Student: The target is a phosphotransferase system protein from Eubacteriales, possibly a single domain. Its largely helical site mixes greasy methionines with polar and charged groups. How does a nanobody cover the former without stranding the latter?

The target sequence is: MKKEIIKVELKNGLEATPAAMLVQVASTYDSKIYLQSEDGTVKVNAKSIMGMMSMGLLAGENVVVTAEGNDENAAVEGIAQYLSGKDPVK

The starting nanobody is: EVQLQESGGGLVQAGGSLRLSCAASGSIFRILIMGWYRQAPGKQREVVAVITSGGETFYVDSVKGRFTISRDNAKNTVYLQMNSLKPEDTAVYYCNVIASRGRRFIEWGKGTLVTVSS

Predicted starting complex, target first:
């Protein structure tokens, strides 16, 4: 299992479009991926569009990313790159 | 191989309507999520509407009440009915699928241009 705390650096946080795009990024990995609020009150499957749309992380907040599978390191890195403002569409 | 083909774009006057279609074809696969995204000149691509295999939908606030996403699972086709079009809806509209053939994969369409004139 790979677990990292990632700061949300998206200018407007995890609003609708970034949330939808993050589901796309997460869906490219075989690993099971979860995002959890730092206080533990919200935990969502990163591959669930409805879950990710409801998570509501603000810019500057931390999120706990966990991935478990054959590509877990790549999965966490891909999620982290997107949360730091990198565009995943290319 | 899975191919996505959008259709239905074009030039329309403000207040008008268009219906976009996107058909997925190719090897046997199961479509999990279908969606429409758009990219206006000089802007980043943004989500417009998403529909799950169970029929749950999401719309960005700027299109709620005007746009309707739907899907025909038998035809692997997603539709976007766009009513009350505004000049700010002008963009290239892309369809997108998240699908499974054992493993999940993503396909994007090439896009269809929608131009709304005032």

Tutor: We can explore that by comparing each candidate with the reference, the best design so far. All structures and outcomes here are computed, and none has been measured. Swaps are always in the nanobody, and numbering is sequential along each chain, with no antibody scheme.

Initially, the nanobody's framework covers the target's Thr17, Ala20 and Met21, while CDR2 meets Ile49, Met50 and Met53. CDR3 lies along the target's Gln24, Ser27 and Thr28.

Student: How should isoleucine 98 to valine with arginine 104 to tyrosine, both in CDR3, rank against the start?

Tutor: Above it in predicted binding, so this becomes the reference. Val98 keeps isoleucine's contacts with the target's Gln24 and Ser27. Tyr104 rests on the target's Thr28, giving up arginine's contact with Ser27 and hydrogen bond to the Lys47 backbone. Moving a positive charge away from that lysine may help, but neither swap can claim the gain alone.

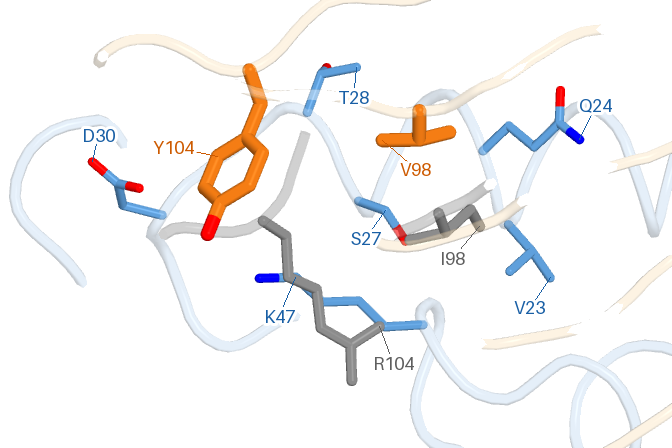
Positions 98 and 104 change to valine and tyrosine near target Gln24, Ser27, Thr28 and Lys47, with old side chains gray, new ones orange and target residues blue. Each close-up shows one of several predicted models, with close polar atoms joined by dashes; the text goes by what most predictions agree on, which may be fewer bonds.

Student: Does asparagine 96 to arginine, at the base of CDR3, sacrifice predicted strength?

Tutor: Yes, a great deal, and no reliable pose emerges. Asn96 hydrogen bonds to the target's Gln24. A long, charged arginine probably cannot fit where that short amide does.

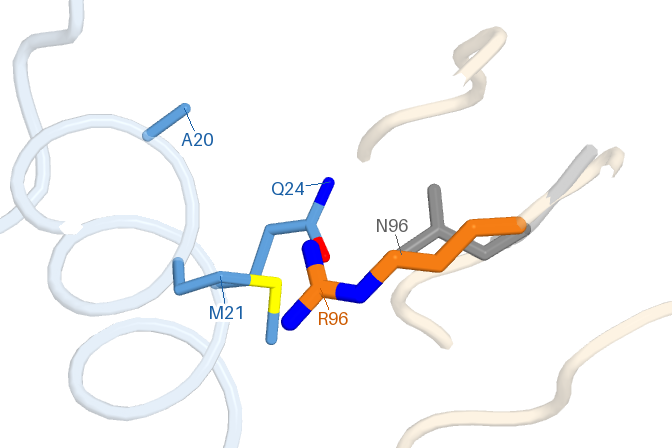
Asparagine 96 to arginine, overlaid on the earlier pose beside target Ala20, Met21 and Gln24.

Student: Does valine 98 to leucine cost us anything?

Tutor: No, predicted binding holds about level. Leucine touches the same target residues, Gln24 and Ser27, while the nanobody's Ile106 loses contact with the target's Val25. The extra carbon brings no evident benefit here, and valine stays.

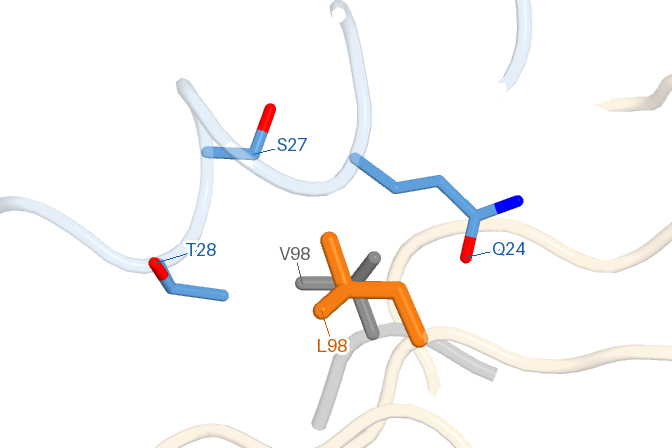
Valine 98 to leucine beside target Gln24, Ser27 and Thr28.

Student: I'm tempted to drop threonine 52 to asparagine, in CDR2. Would I miss a better binder?

Tutor: No, it is predicted to bind about the same. Threonine only grazes the target's Ile49, and asparagine sits more fully against it. A polar amide probably gains little from a hydrocarbon neighbor, so we keep threonine.

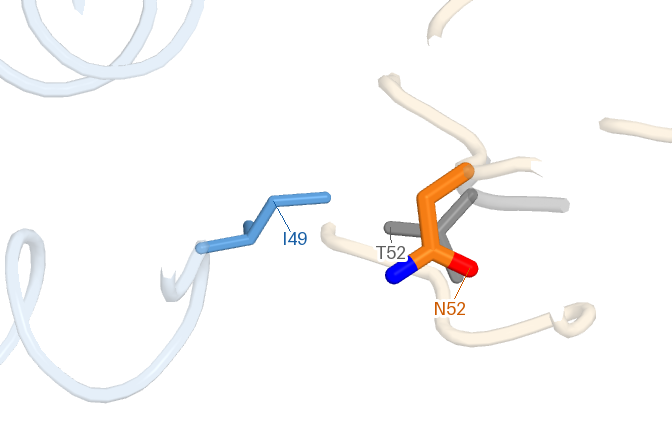
Threonine 52 to asparagine beside target Ile49.

Student: Up, down or flat for tyrosine 104 to arginine with isoleucine 106 to glycine?

Tutor: Far down in the prediction, with no dependable pose. The pair removes the ring on the target's Thr28 and the CDR3 isoleucine covering Gln24, Val25 and Thr28. Arg104 is compatible with a pose in the starting design, so I suspect glycine, which leaves that helix surface bare.

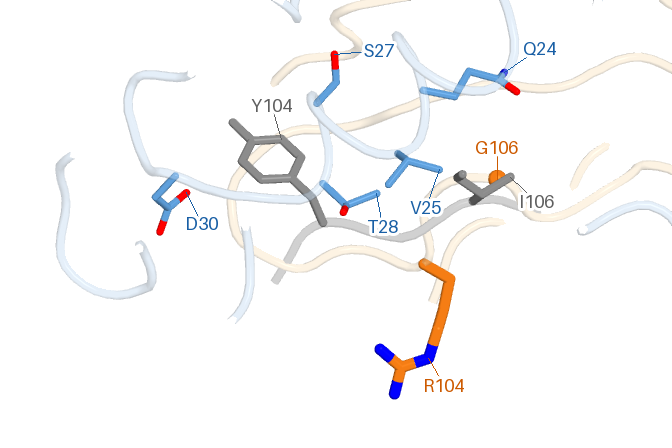
Tyrosine 104 to arginine and isoleucine 106 to glycine near target Gln24, Val25 and Thr28.

Student: Where does valine 50 to isoleucine with isoleucine 106 to glutamine rank?

Tutor: Far below the reference, as modelled, and its placement is uncertain. In the reference, CDR2's Val50 just brushes the target's Ala20. Enlarging it could crowd the interface, while Gln106 puts a polar group where hydrocarbon covers the target's Val25. Either could be responsible.

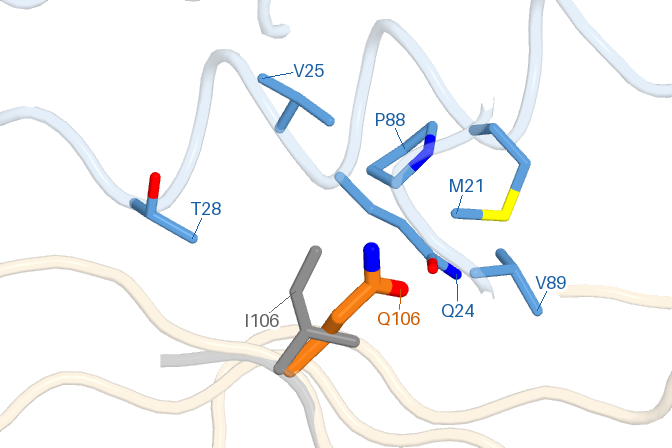
Isoleucine 106 to glutamine, overlaid on the earlier pose near target Gln24, Val25 and Thr28.

Student: Does tyrosine 104 to leucine with isoleucine 106 to glutamine sacrifice strength?

Tutor: Yes, predicted strength falls sharply, again without a credible pose. Both side chains being replaced touch the target's Thr28. Glutamine is common to this loss and the previous one, which casts suspicion on it without isolating it.

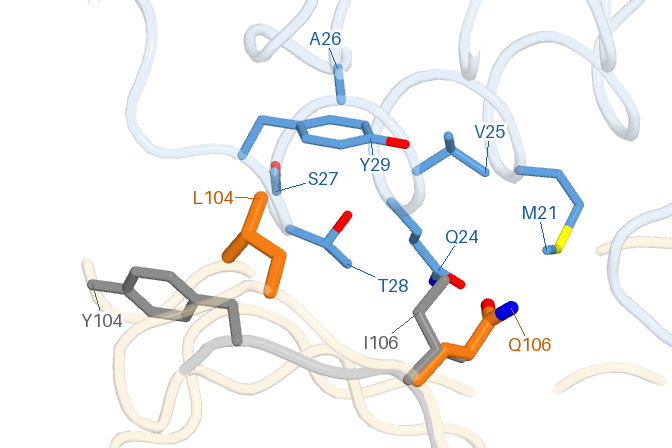
Tyrosine 104 to leucine and isoleucine 106 to glutamine, overlaid on the earlier pose near target Gln24, Val25 and Thr28.

Student: Does isoleucine 106 to arginine cost us binding?

Tutor: No, it gains predicted binding and becomes the reference. Isoleucine offers only packing, whereas arginine hydrogen bonds to the target's Gln24, lies against Val89 and forms a salt bridge with Asp87. Its length and charge seem to suit a spot with an acid just beyond the helix. In CDR2, Glu56 also gains hydrogen bonds to the target's Ser48 and Ile49 backbone.

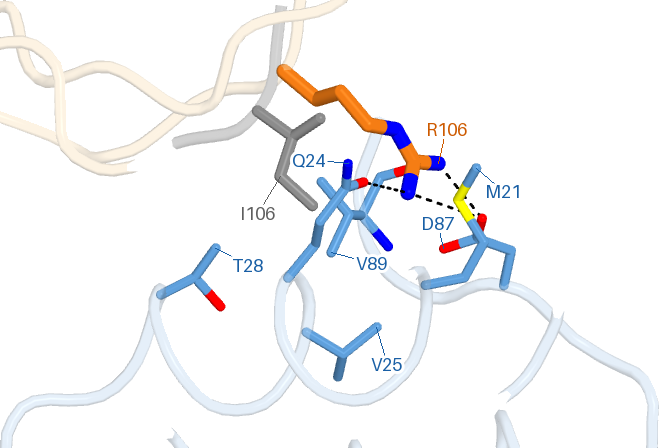
Isoleucine 106 to arginine among target Gln24, Asp87 and Val89.

Student: Would dropping isoleucine 33 to glycine with valine 50 to leucine mean missing a better binder?

Tutor: No, predicted binding declines steeply. Ile33, in CDR1, rests on the target's Val23 and Gln24, but glycine hardly reaches Gln24. Position 50 leaves the target's Ile49 for Ala20 and Gln24. The nanobody shifts, and its Glu56 loses hydrogen bonds to the target's Ser48 and Met50. Adding bulk in one place apparently fails to compensate for removing it in another.

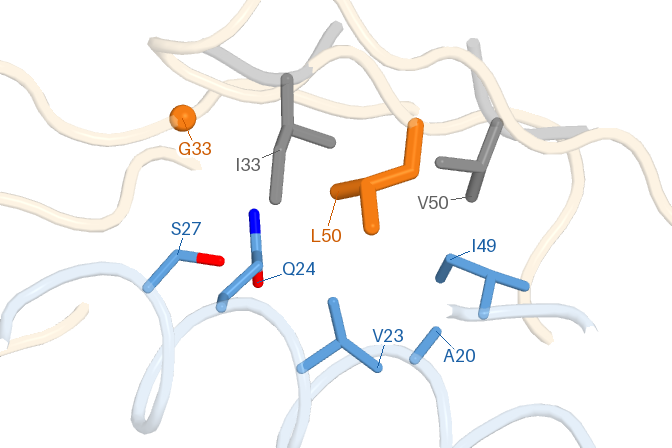
Isoleucine 33 to glycine and valine 50 to leucine near target Ala20, Val23, Gln24 and Ile49.

Student: Up, down or flat for asparagine 96 to glutamine?

Tutor: Far down, by the computation, with no trustworthy pose. Glutamine keeps the amide and adds just one methylene. That suggests the hydrogen bond to the target's Gln24 depends on precise reach as well as chemistry.

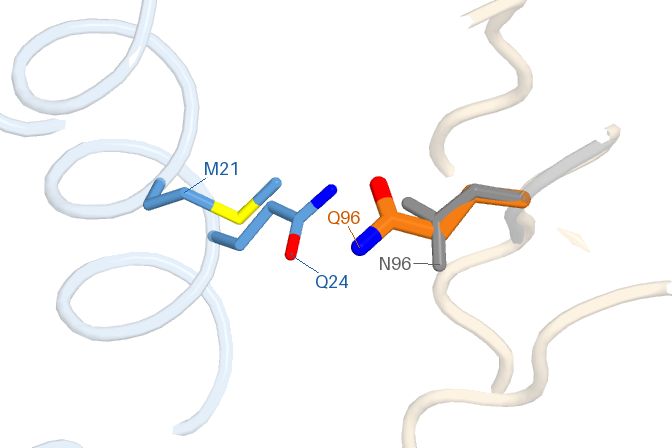
Asparagine 96 to glutamine, overlaid on the earlier pose beside target Met21 and Gln24.

Student: How does arginine 30 to serine with threonine 57 to isoleucine rank?

Tutor: Above the reference in predicted binding, so both carry forward. Position 30, in CDR1, has no consistent target contact either way, and position 57, in CDR2, only skims the target's Met50. Small contact changes appear at the nanobody's Glu56 and Arg106, but they do not clearly explain the gain.

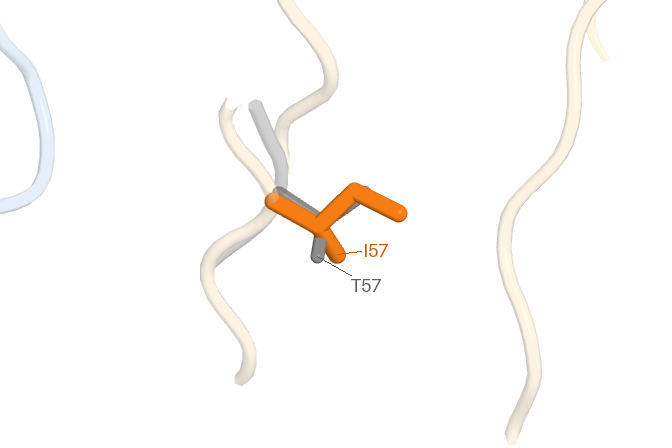
Threonine 57 to isoleucine, with no target residue close enough to draw.

Student: On this new reference, does asparagine 96 to arginine sacrifice strength?

Tutor: Yes, the predicted loss is again severe, and the pose is unresolved. Asparagine still bonds to the target's Gln24, and the intervening swaps seem to make no room for arginine.

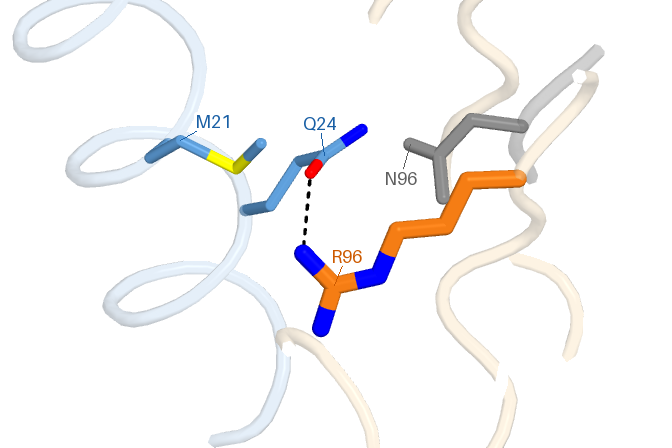
Asparagine 96 to arginine beside target Met21 and Gln24.

Student: Does isoleucine 33 to phenylalanine with asparagine 96 to phenylalanine cost us anything?

Tutor: Yes, much predicted binding is lost, along with any convincing pose. Bulky rings replace the isoleucine on the target's Val23 and the amide bonded to Gln24. Phe96 cannot make that side-chain bond, which may be explanation enough, so the effect of Phe33 stays unknown.

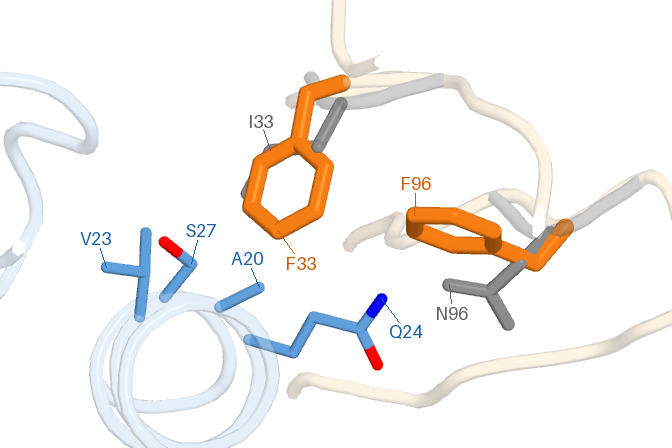
Phenylalanines replacing isoleucine 33 and asparagine 96, overlaid on the earlier pose near target Val23 and Gln24.

Student: Suppose I drop threonine 52 to lysine with isoleucine 57 to threonine. Do I miss a better binder?

Tutor: No, predicted binding declines. Lys52 keeps contact with the target's Ile49 and adds a hydrogen bond to the Lys47 backbone, while position 57 still just skims Met50. However, the nanobody's Glu56 stops packing on the target's Met50, despite gaining a bond to its backbone, and Phe58 leaves the target's Ala16. Bringing two lysines together may hurt, as may undoing Ile57.

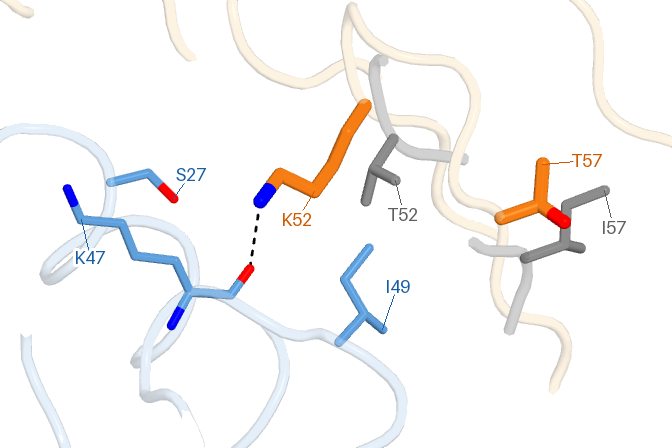
Threonine 52 to lysine and isoleucine 57 to threonine near target Lys47 and Ile49.

Student: Up, down or flat for glutamate 56 to serine with arginine 106 to glycine?

Tutor: Sharply down in the model, with no settled pose. Serine is probably too short to reproduce glutamate's bonds to the target's Ser48 and Ile49, and glycine abandons the side-chain links to Gln24 and Asp87. Two separate anchors change at once, so their shares are unknown.

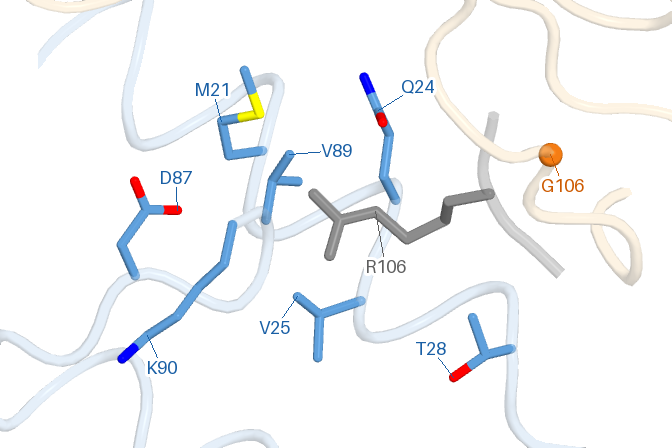
Arginine 106 to glycine near target Gln24, Asp87 and Val89.

Student: Where would you rank valine 50 to proline with arginine 106 to tyrosine?

Tutor: Far below the reference in predicted binding. Proline still touches the target's Ile49, but Tyr106 retains only Thr28, losing the Gln24 bond and Asp87 salt bridge. The nanobody's Glu56 also loses its bonds to the target's Ser48 and Ile49. Proline may distort its strand, compounding the loss of charge.

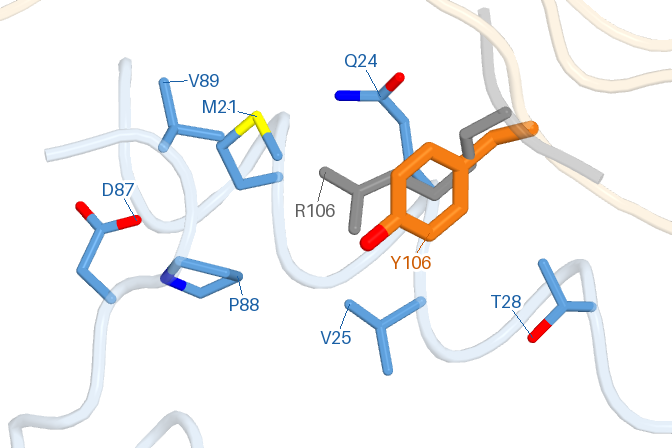
Arginine 106 to tyrosine near target Gln24, Thr28 and Asp87.

Student: Does valine 98 to isoleucine with arginine 106 to phenylalanine sacrifice strength?

Tutor: Yes, predicted strength falls. Ile98 extends from the target's Gln24 to Val25 and Thr28, and Phe106 settles against Met21, Val25 and Tyr82. That hydrophobic packing apparently does not repay the loss of arginine's hydrogen bond and salt bridge, though the swaps cannot be separated.

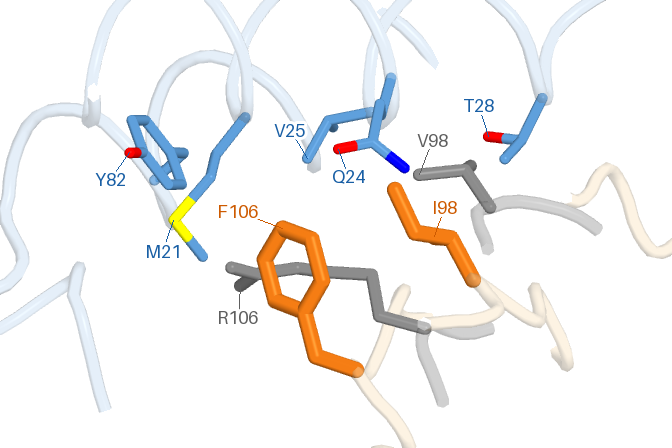
Valine 98 to isoleucine and arginine 106 to phenylalanine near target Met21, Val25 and Tyr82, with the old binder overlaid on the new pose.

Student: Does valine 98 to leucine cost anything on the present reference?

Tutor: No, this time it gains predicted binding and is kept. Valine touches only the target's Gln24, while leucine also reaches Thr28. The nanobody's Glu56 gains a bond to the target's Met50 backbone, although Tyr37 loses one to Gln24. This swap is neutral alongside Ile106, so its value seems to depend on context, perhaps the neighboring Arg106.

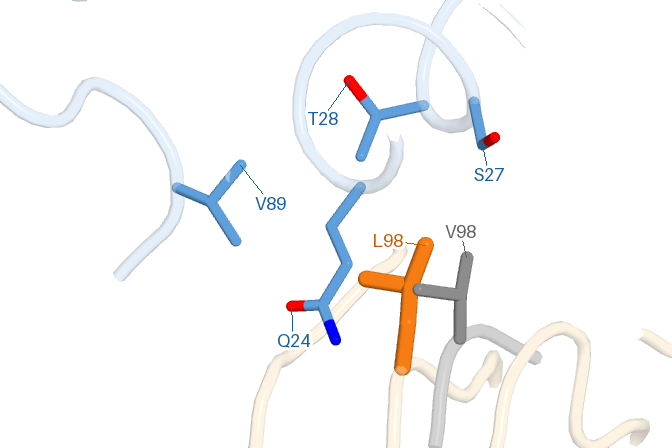
Valine 98 to leucine beside target Gln24, Thr28 and Val89.

Student: Which design comes out best overall?

Tutor: That last candidate, which differs from the start by Ser30, Ile57, Leu98, Tyr104 and Arg106. It is predicted to bind far better, with a confidently modelled interface.

Its sequence is: EVQLQESGGGLVQAGGSLRLSCAASGSIFSILIMGWYRQAPGKQREVVAVITSGGEIFYVDSVKGRFTISRDNAKNTVYLQMNSLKPEDTAVYYCNVLASRGRYFREWGKGTLVTVSS

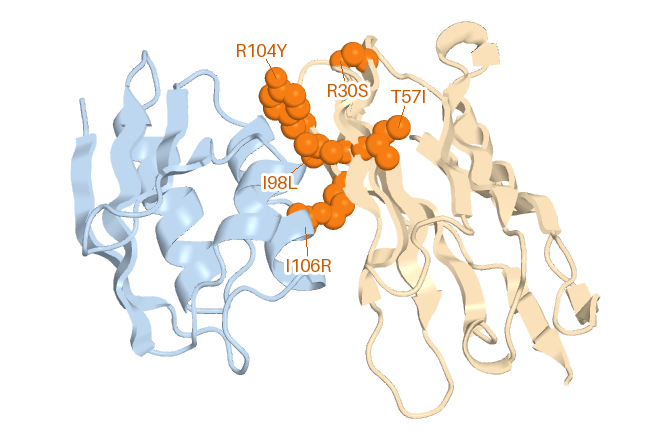
The final complex, with the target pale blue, the binder pale orange and side chains that differ from the start as orange spheres.

Student: So what does this target want from a binder?

Tutor: The predictions favor precisely placed polar groups surrounded by hydrophobic packing. The target's Gln24 takes hydrogen bonds from a short amide, Asn96, and from Arg106, whose long, positive side chain also reaches the target's Asp87. Beside them, Leu98 and Tyr104 cover the target's Thr28.

Across the site, the nanobody's Glu56 bonds to the target's Ser48 and nearby backbone, while Val50 and Phe58 meet the greasy patch around Ile49. The nanobody's Ile33 covers the target's Val23, and framework residues Tyr37, Val47 and Trp108 cover the helix from Ala16 to Met21. These roles rest mainly on modelled contacts, since none of these positions changes alone.

The clearest thing to avoid is lengthening Asn96. With less certainty, because the swaps come in pairs, the predictions also disfavor glycine, glutamine or aromatic rings at 106, shortening Glu56, and replacing Ile33 or Val50.